The target is a molecular chaperone of the TorD family from Campylobacterales.

Target sequence: MLPKRLTTALGLRGVFTAKDTNSLISACNKLEIKIENNEQFEGEFNRYFVGPQAPIAPPYASFYLDGGGAIMGKTTQTVRELYDLMGLINPKEGSLPEDFLGLELDAYYQLLHIELTKNIHYLQSLRLHFLKEHIAMWIPLFIQAAKNSDHTPSPSLLALLDSLNAFINTELSN

Starting binder: MTFEERKEELIEIIEELMKDDDPSEEKVQEFIKLSREFVKSGNTSVLEILVENMDPEVMLKLMEKVLSR

A model of the two together, with the target as the first chain:
């Protein structure tokens, strides 16, 4: 049905936008990541990326790019303006920051989906620029923060991080 | 305003941006505002209008301007 690049993007978006255990595990299954204990994995995912304690690796570009280790800075505003230039409105405006990984993956997916299904080279330029000049500037830092913490990530969490890293690197070559 | 009137307004500013090698911050913000308003008023994507009316090099320049602030 959909090309592998699109199904991978959907899976990664699904992981970081998941609102419950079933959605998280379903998204991981689409990425072919084996989860042996669903509740244990969700607990780990929440400790790393969600809360309620301060996440080990917050999934927000502003945390890595704006200095000072806080979210909702200049980078959040920049990403909002990039969406506005491209007509990609944030459906969770006021609720989730525009530079949240789930929203950035969704925006990337939208550009890629239209590019590939309608064969529009114009969108390739926009997609690659967004990737090269923004997404790729912070995602390696996010992955490094998760892998180099005082915590030992499970094999399943490492597989998720490796899937994200491989996706970004593959997309940089397209 | 109607959908058609908003579309014409968006195309007009796109044409102005196509002619301007170094658009002012005010002009860029006007485009951003119109794009946001257009998306909220209809089902047609701004991306379709951009593909039909704006050279990709101009859009990349605008994205670079926003990123470099």
């Amino acid at each position: 049905m959909l090309p592998k690049r699109l199904t991978t993007a959907l899976g990664l978006r699904g992981v970081f936008t998941a609102k419950d255990t079933n959605s998280l595990i379903s998204a991981c299954n689409k990425l072919e990541i084996k989860i042996e204990n669903n509740e244990q994995f969700e607990g780990e995912f929440n400790r790393y990326f969600v809360g309620p304690q301060a996440p080990i690796a917050p999934p927000y570009a502003s945390f890595y790019l704006d200095g000072g280790g806080a979210i909702m800075g200049k980078t959040t505003q920049t990403v909002r303006e990039l969406y506005d230039l491209m007509g990609l409105i944030n459906p969770k405006e006021g609720s989730l920051p525009e530079d949240f990984l789930g929203l950035e993956l969704d925006a990337y997916y939208q550009l890629l989906h239209i590019e590939l299904t309608k064969n529009i080279h114009y969108l390739q330029s926009l997609r690659l620029h967004f990737l090269k000049e923004h997404i790729a500037m912070w995602i390696p830092l996010f992955i490094q923060a998760a892998k180099n913490s005082d915590h030992t990530p499970s094999p399943s969490l490492l597989a998720l991080l490796d899937s994200l890293n491989a996706f970004i690197n593959t997309e940089l070559s397209n | 305003m109607t959908f058609e009137e908003r579309k014409e307004e968006l195309i007009e500013i796109i044409e102005e941006l196509m002619k301007d090698d170094d658009p002012s911050e005010e002009k860029v913000q006007e485009f951003i505002k119109l794009s946001r308003e257009f998306v909220k008023s209809g089902n047609t994507s701004v991306l379709e209008i951009l593909v039909e009316n704006m050279d990709p090099e101009v859009m990349l320049k605008l994205m670079e301007k926003v990123l470099s602030r």

All structures and outcomes here are computed predictions, not measurements, and real binding may differ.

What happens when the binder takes L50E, L60E, E64S and L67F together? L50 in helix 3 rests on the target's Y122. In helix 4, L60 meets target S125, L126 and H129, E64 also meets H129, and L67 touches target L82. The variant ranks far worse, so the starting design remains the running best. No reliable pose emerges. Putting charges where two leucines were packed is a plausible cause, though no mutation is isolated.

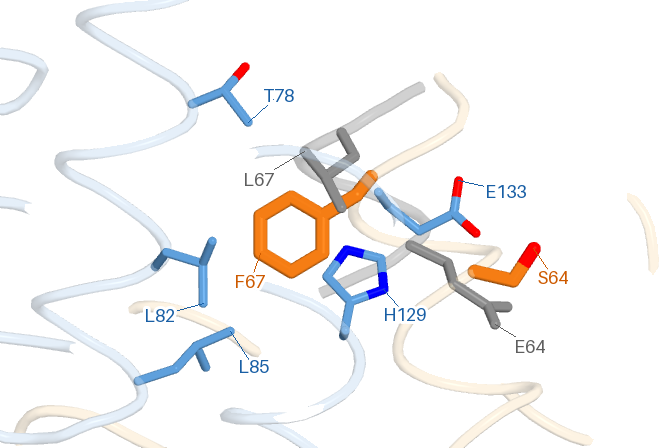
Binder mutations L67F and E64S, with old side chains gray, new ones orange, and target T78, L82, L85, H129 and E133 blue. In every panel, a dashed line is a polar contact in that particular model; only those that persist from model to model count as bonds in the text.

How about K40R, L50P, V51I and E64W? The binder's K40, in helix 2, grazes target E93, while L50 touches target Y122, V51 touches I120 and Y122, and E64 lies against H129. This set ranks far worse and is dropped. The binder cannot be placed with confidence, perhaps because proline, lacking a backbone amide hydrogen, disrupts helix 3.

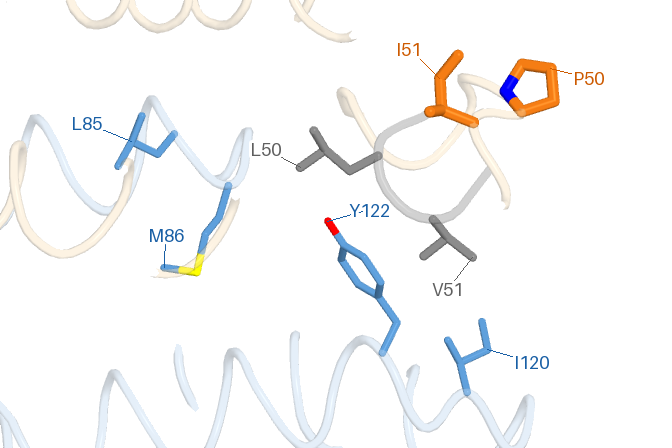
L50P and V51I, overlaid on the earlier pose near target L85, M86, I120 and Y122.

Where do L62F, E64K and R69K take the design? Binder L62 sits on target L85 and E64 on H129, while the terminal R69 makes a backbone hydrogen bond to target K74 and a salt bridge with E81. The result ranks worse, and the running best stands. All three new residues keep the same partners, so the contacts do not explain the decline.

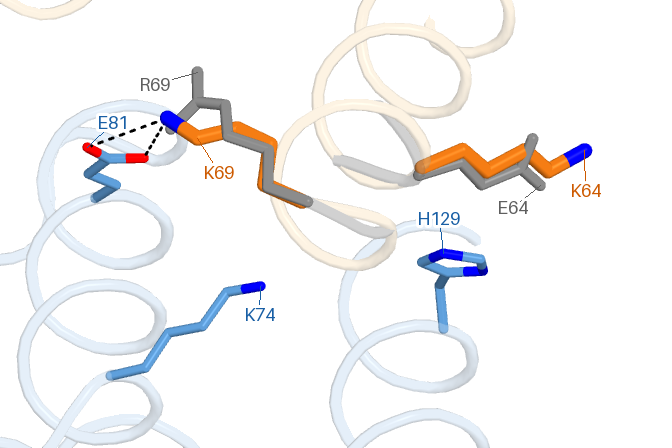
R69K and E64K beside target K74, E81 and H129.

What does L47V do by itself? This leucine in binder helix 3 reaches the target's M86, L111 and L123. The design ranks about the same, and leucine stays. Of those partners, the shorter valine keeps only L123, and binder M54 loses its backbone hydrogen bond to target Y122. The position appears to tolerate a smaller hydrophobic group.

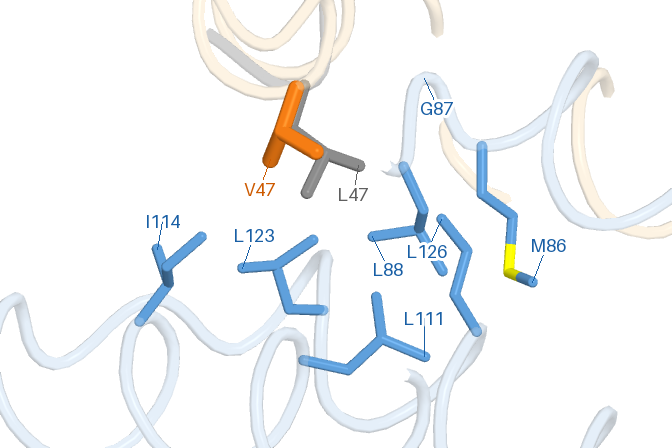
L47V among target residues including M86, L111, I114 and L123.

And S68N, at a helix 4 position with no lasting contact with the target? The ranking is essentially unchanged, and the mutation is left behind. Asparagine finds no steady partner either, which probably explains why it matters so little.

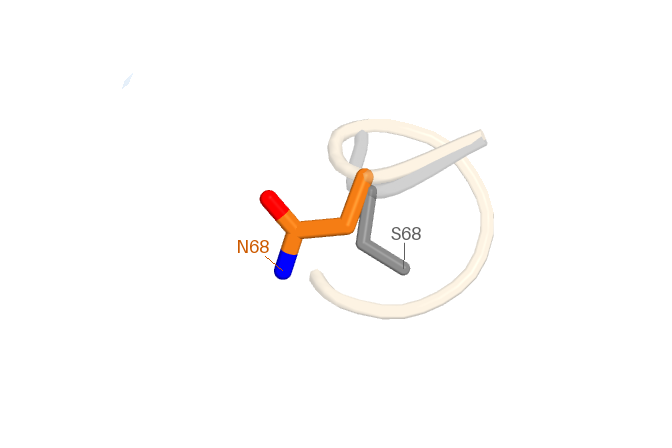
S68N, with no target residue near enough to draw.

What would you expect from F31L, M59R, E64Y and V66P? F31 in binder helix 2 leans on target L85. In helix 4, M59 touches target L85 and L126, E64 touches H129, and V66 nestles among T78, E81, L82 and L85. This round ranks far worse and is discarded. With no dependable pose, we can only infer a cause: arginine brings charge to a hydrophobic patch, and proline may distort the helix.

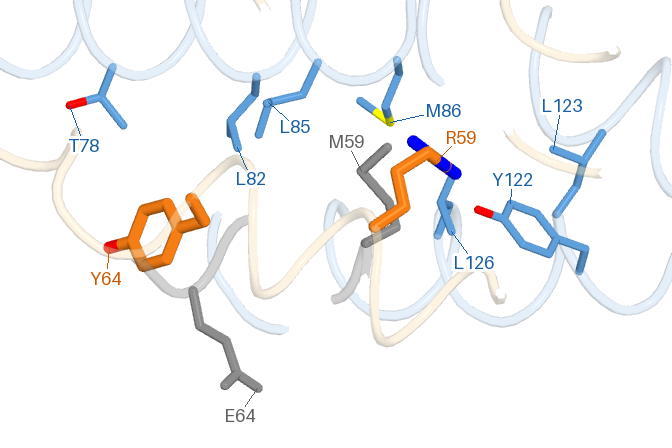
E64Y and M59R, superimposed on the earlier pose with target residues including L82, L85, M86 and L126.

How does the binder fare with Q29K, V39L, E48D and L60E? In helix 2, Q29 hydrogen-bonds to target E81 and V39 covers target G87 and I89. E48 in helix 3 brushes target K118, and L60 lies on target S125, L126 and H129. It ranks far worse, and nothing is kept. The predicted placement is uncertain. L60E has now appeared in two such rounds, suggesting, without proving, that a carboxylate suits that site poorly.

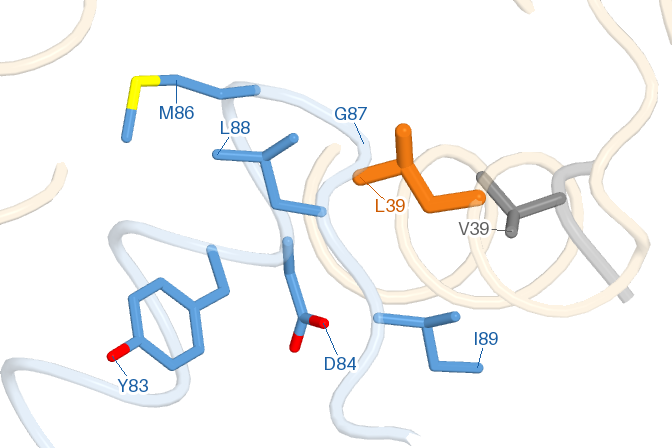
V39L, laid onto the earlier pose near target residues including G87, L88 and I89.

What if Q29K comes alone, replacing the binder glutamine that bonds to target E81? It ranks about level with the running best and is not adopted. Lysine makes no steady contact despite the nearby acid, and binder L47 loses touch with target L111. That hydrogen bond seems dispensable, and Q29K alone is unlikely to explain the previous round.

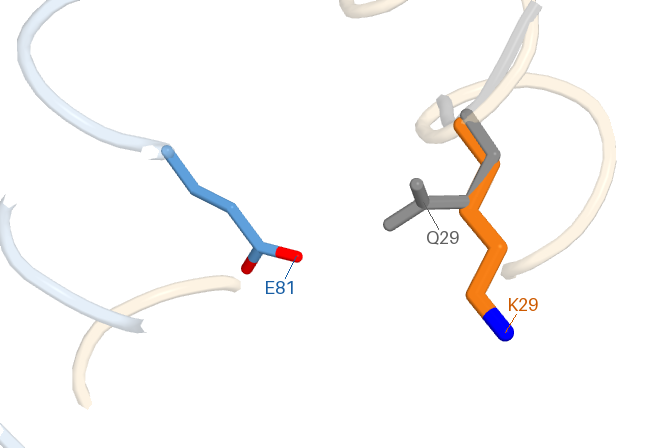
Q29K with target E81.

What comes of combining L47V, P56K and E64D? Binder L47 touches target M86, L111 and L123, P56 near the start of helix 4 touches target Y122, and E64 rests on H129. The combination ranks better and becomes the running best. V47 now meets target I114 and L123, K56 keeps Y122 and adds a hydrogen bond to target S125, and D64 hydrogen-bonds to H129. Since L47V alone changed little, the new polar bonds are plausible contributors, though neither is tested separately.

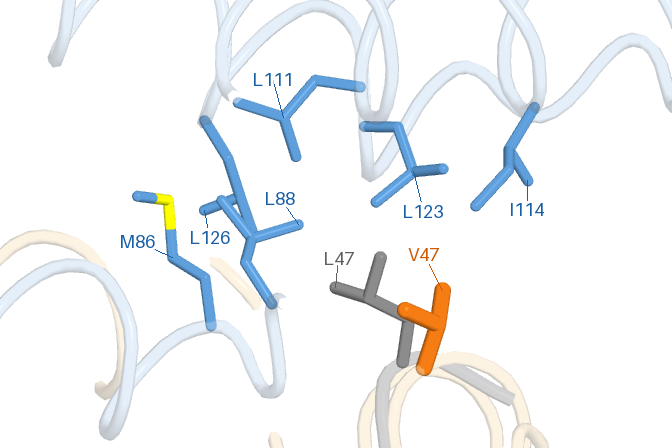
L47V with target M86, L88, L111, I114, L123 and L126.

Does the shape of a side chain matter in L50I? In the running best, this helix 3 leucine lies against target M86. Isoleucine ranks better and is carried forward. It keeps M86, while its binder neighbours gain contacts: V47 with target G87, E48 with K118, and V51 with L123. Branching closer to the backbone may seat the helix more snugly while preserving the hydrophobic character that glutamate lacked.

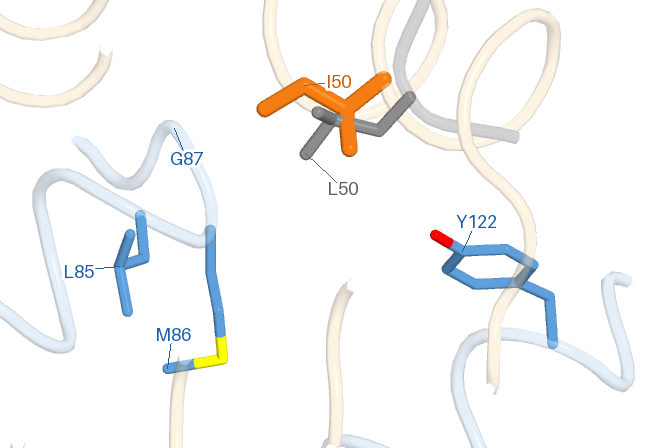
L50I near target L85, M86, G87 and Y122.

How do I32Q, V39L, V47L and K56E play out? On the binder, I32 in helix 2 touches target E81, D84 and L85; V39 touches G87 and I89; V47 touches G87, I114 and L123; and K56 meets Y122 and bonds to S125. The ranking hardly moves, so the running best holds. Q32 adds a hydrogen bond to the backbone of target E81, E56 retains the S125 bond, and I50 gains target Y122. However, L39 keeps only G87 and L47 only L123, and binder Q29, E48 and V51 lose target E81, K118 and I120 respectively. Gains and losses may cancel.

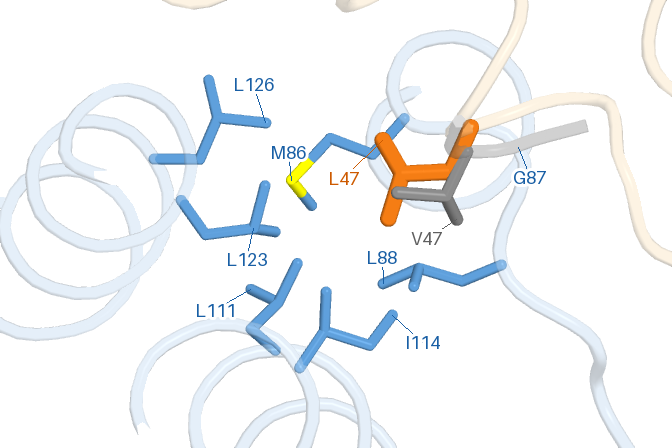
V47L amid target residues including G87, I114 and L123.

What follows from L60A, L62F and L67P, all in binder helix 4? L60 touches target S125 and H129, L62 touches L85, and L67 touches L82. The variant ranks far worse and is set aside. No trustworthy pose is found. Alanine removes packing surface and proline may unsettle the helix end, while L62F was also part of an earlier decline, so any of them could contribute.

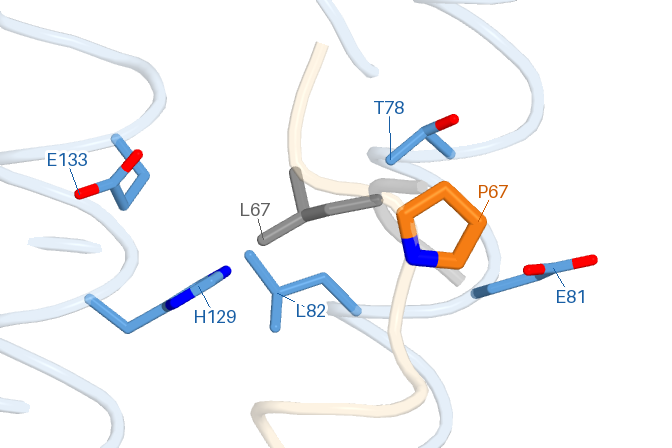
L67P with target T78, E81, L82, H129 and E133.

What about V39Y alone, where the binder's valine covers target G87 and I89? Tyrosine ranks worse, and valine stays. The ring touches only I89, while binder V47 loses target I114 and E48 loses K118. A compact side chain probably fits close to the glycine, whereas a bulky ring may shift the neighbouring helix.

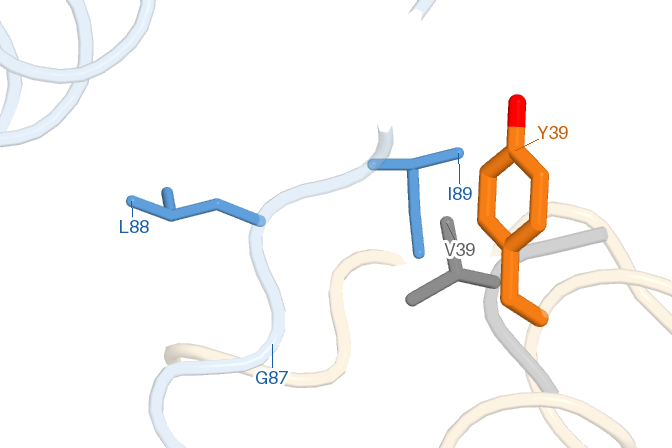
V39Y beside target G87, L88 and I89.

How will R36Q, V39F and R69F compare? Binder R36, in helix 2, forms salt bridges with target D84 and E93 but also lies against the like-charged R80. V39 covers target G87 and I89, and R69 bonds to K74 and pairs with E81. This design ranks far worse and is not kept. Q36 merely touches D84, F69 keeps only the backbone bond to K74, and binder I50 loses target M86, although F39 adds target L88. Leaving those target acids without their salt bridges is a likely cost, and bulk at position 39 may add to it.

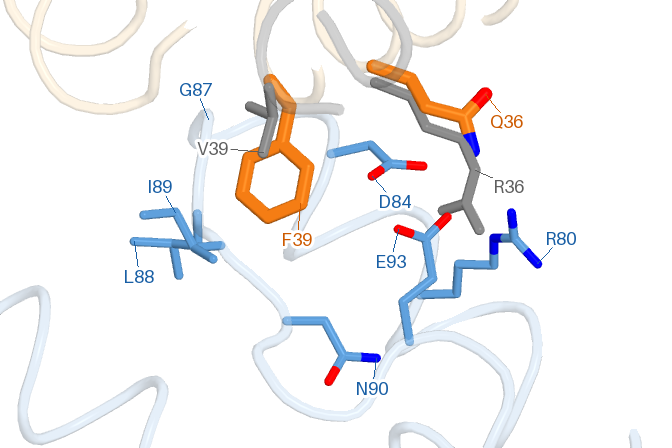
R36Q and V39F with target residues including R80, D84, G87, I89 and E93.

What do E12K, V28I, F31H and R36N bring? Binder E12 in helix 1 and V28 in helix 2 have no steady target partners. F31 rests on target L85, and R36 bridges D84 and E93 beside R80. The set ranks better and becomes the running best. K12 and I28 still make no lasting contact. H31 stays on L85 and hydrogen-bonds to its backbone, while N36 hydrogen-bonds to both D84 and E93. Binder V47 gains target L88 and M59 gains M86, while V51 loses I120 and V66 loses E81. Asparagine may satisfy both acids without repelling R80, and histidine may add a polar anchor, but the credit cannot be divided.

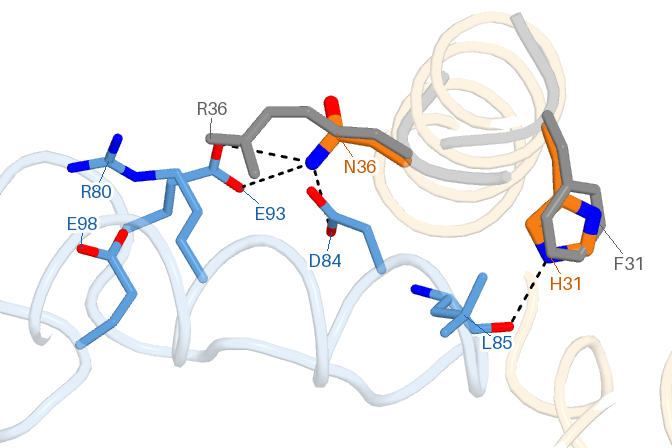
R36N and F31H with target R80, D84, L85, E93 and E98.

That design is the overall best and ranks far better than the start, with a confidently predicted interface. It carries E12K, V28I, F31H, R36N, L47V, L50I, P56K and E64D.

Final binder: MTFEERKEELIKIIEELMKDDDPSEEKIQEHIKLSNEFVKSGNTSVVEIIVENMDKEVMLKLMDKVLSR

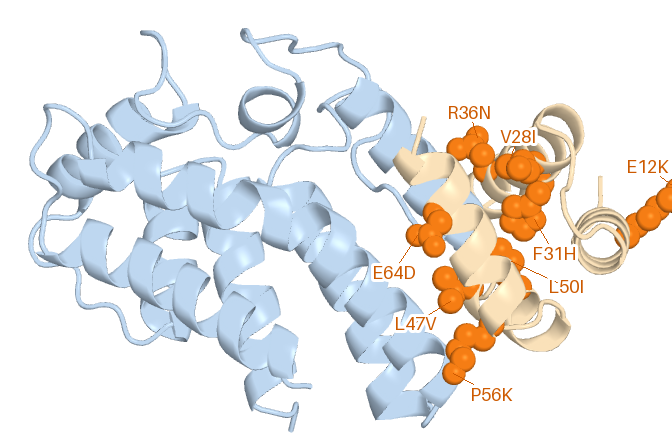
The whole final complex, with the target pale blue, the binder pale orange, and side chains that differ from the start as orange spheres.

So what does this target want from a binder? The predictions favor a hydrophobic face over the target's L82, L85, M86, L123 and L126, supplied by binder positions 32, 47, 50, 51, 59, 62, 63, 66 and 67, with L60 alongside on target S125 and H129. Single mutations give the clearest preferences: isoleucine over leucine at binder position 50, and compact valine over tyrosine at 39.

Around that face, they favor hydrogen-bonding side chains: binder H31 to the backbone of target L85, N36 to D84 and E93, K56 to S125, and D64 to H129, with R69 keeping its salt bridge to E81. These preferences are less certain because they come from combined mutations. With the same caution, the predictions argue against prolines within helices 3 and 4, charges at binder positions 50, 59 and 60, aromatic rings at 39 and 62, and leaving the target's acidic residues without polar partners.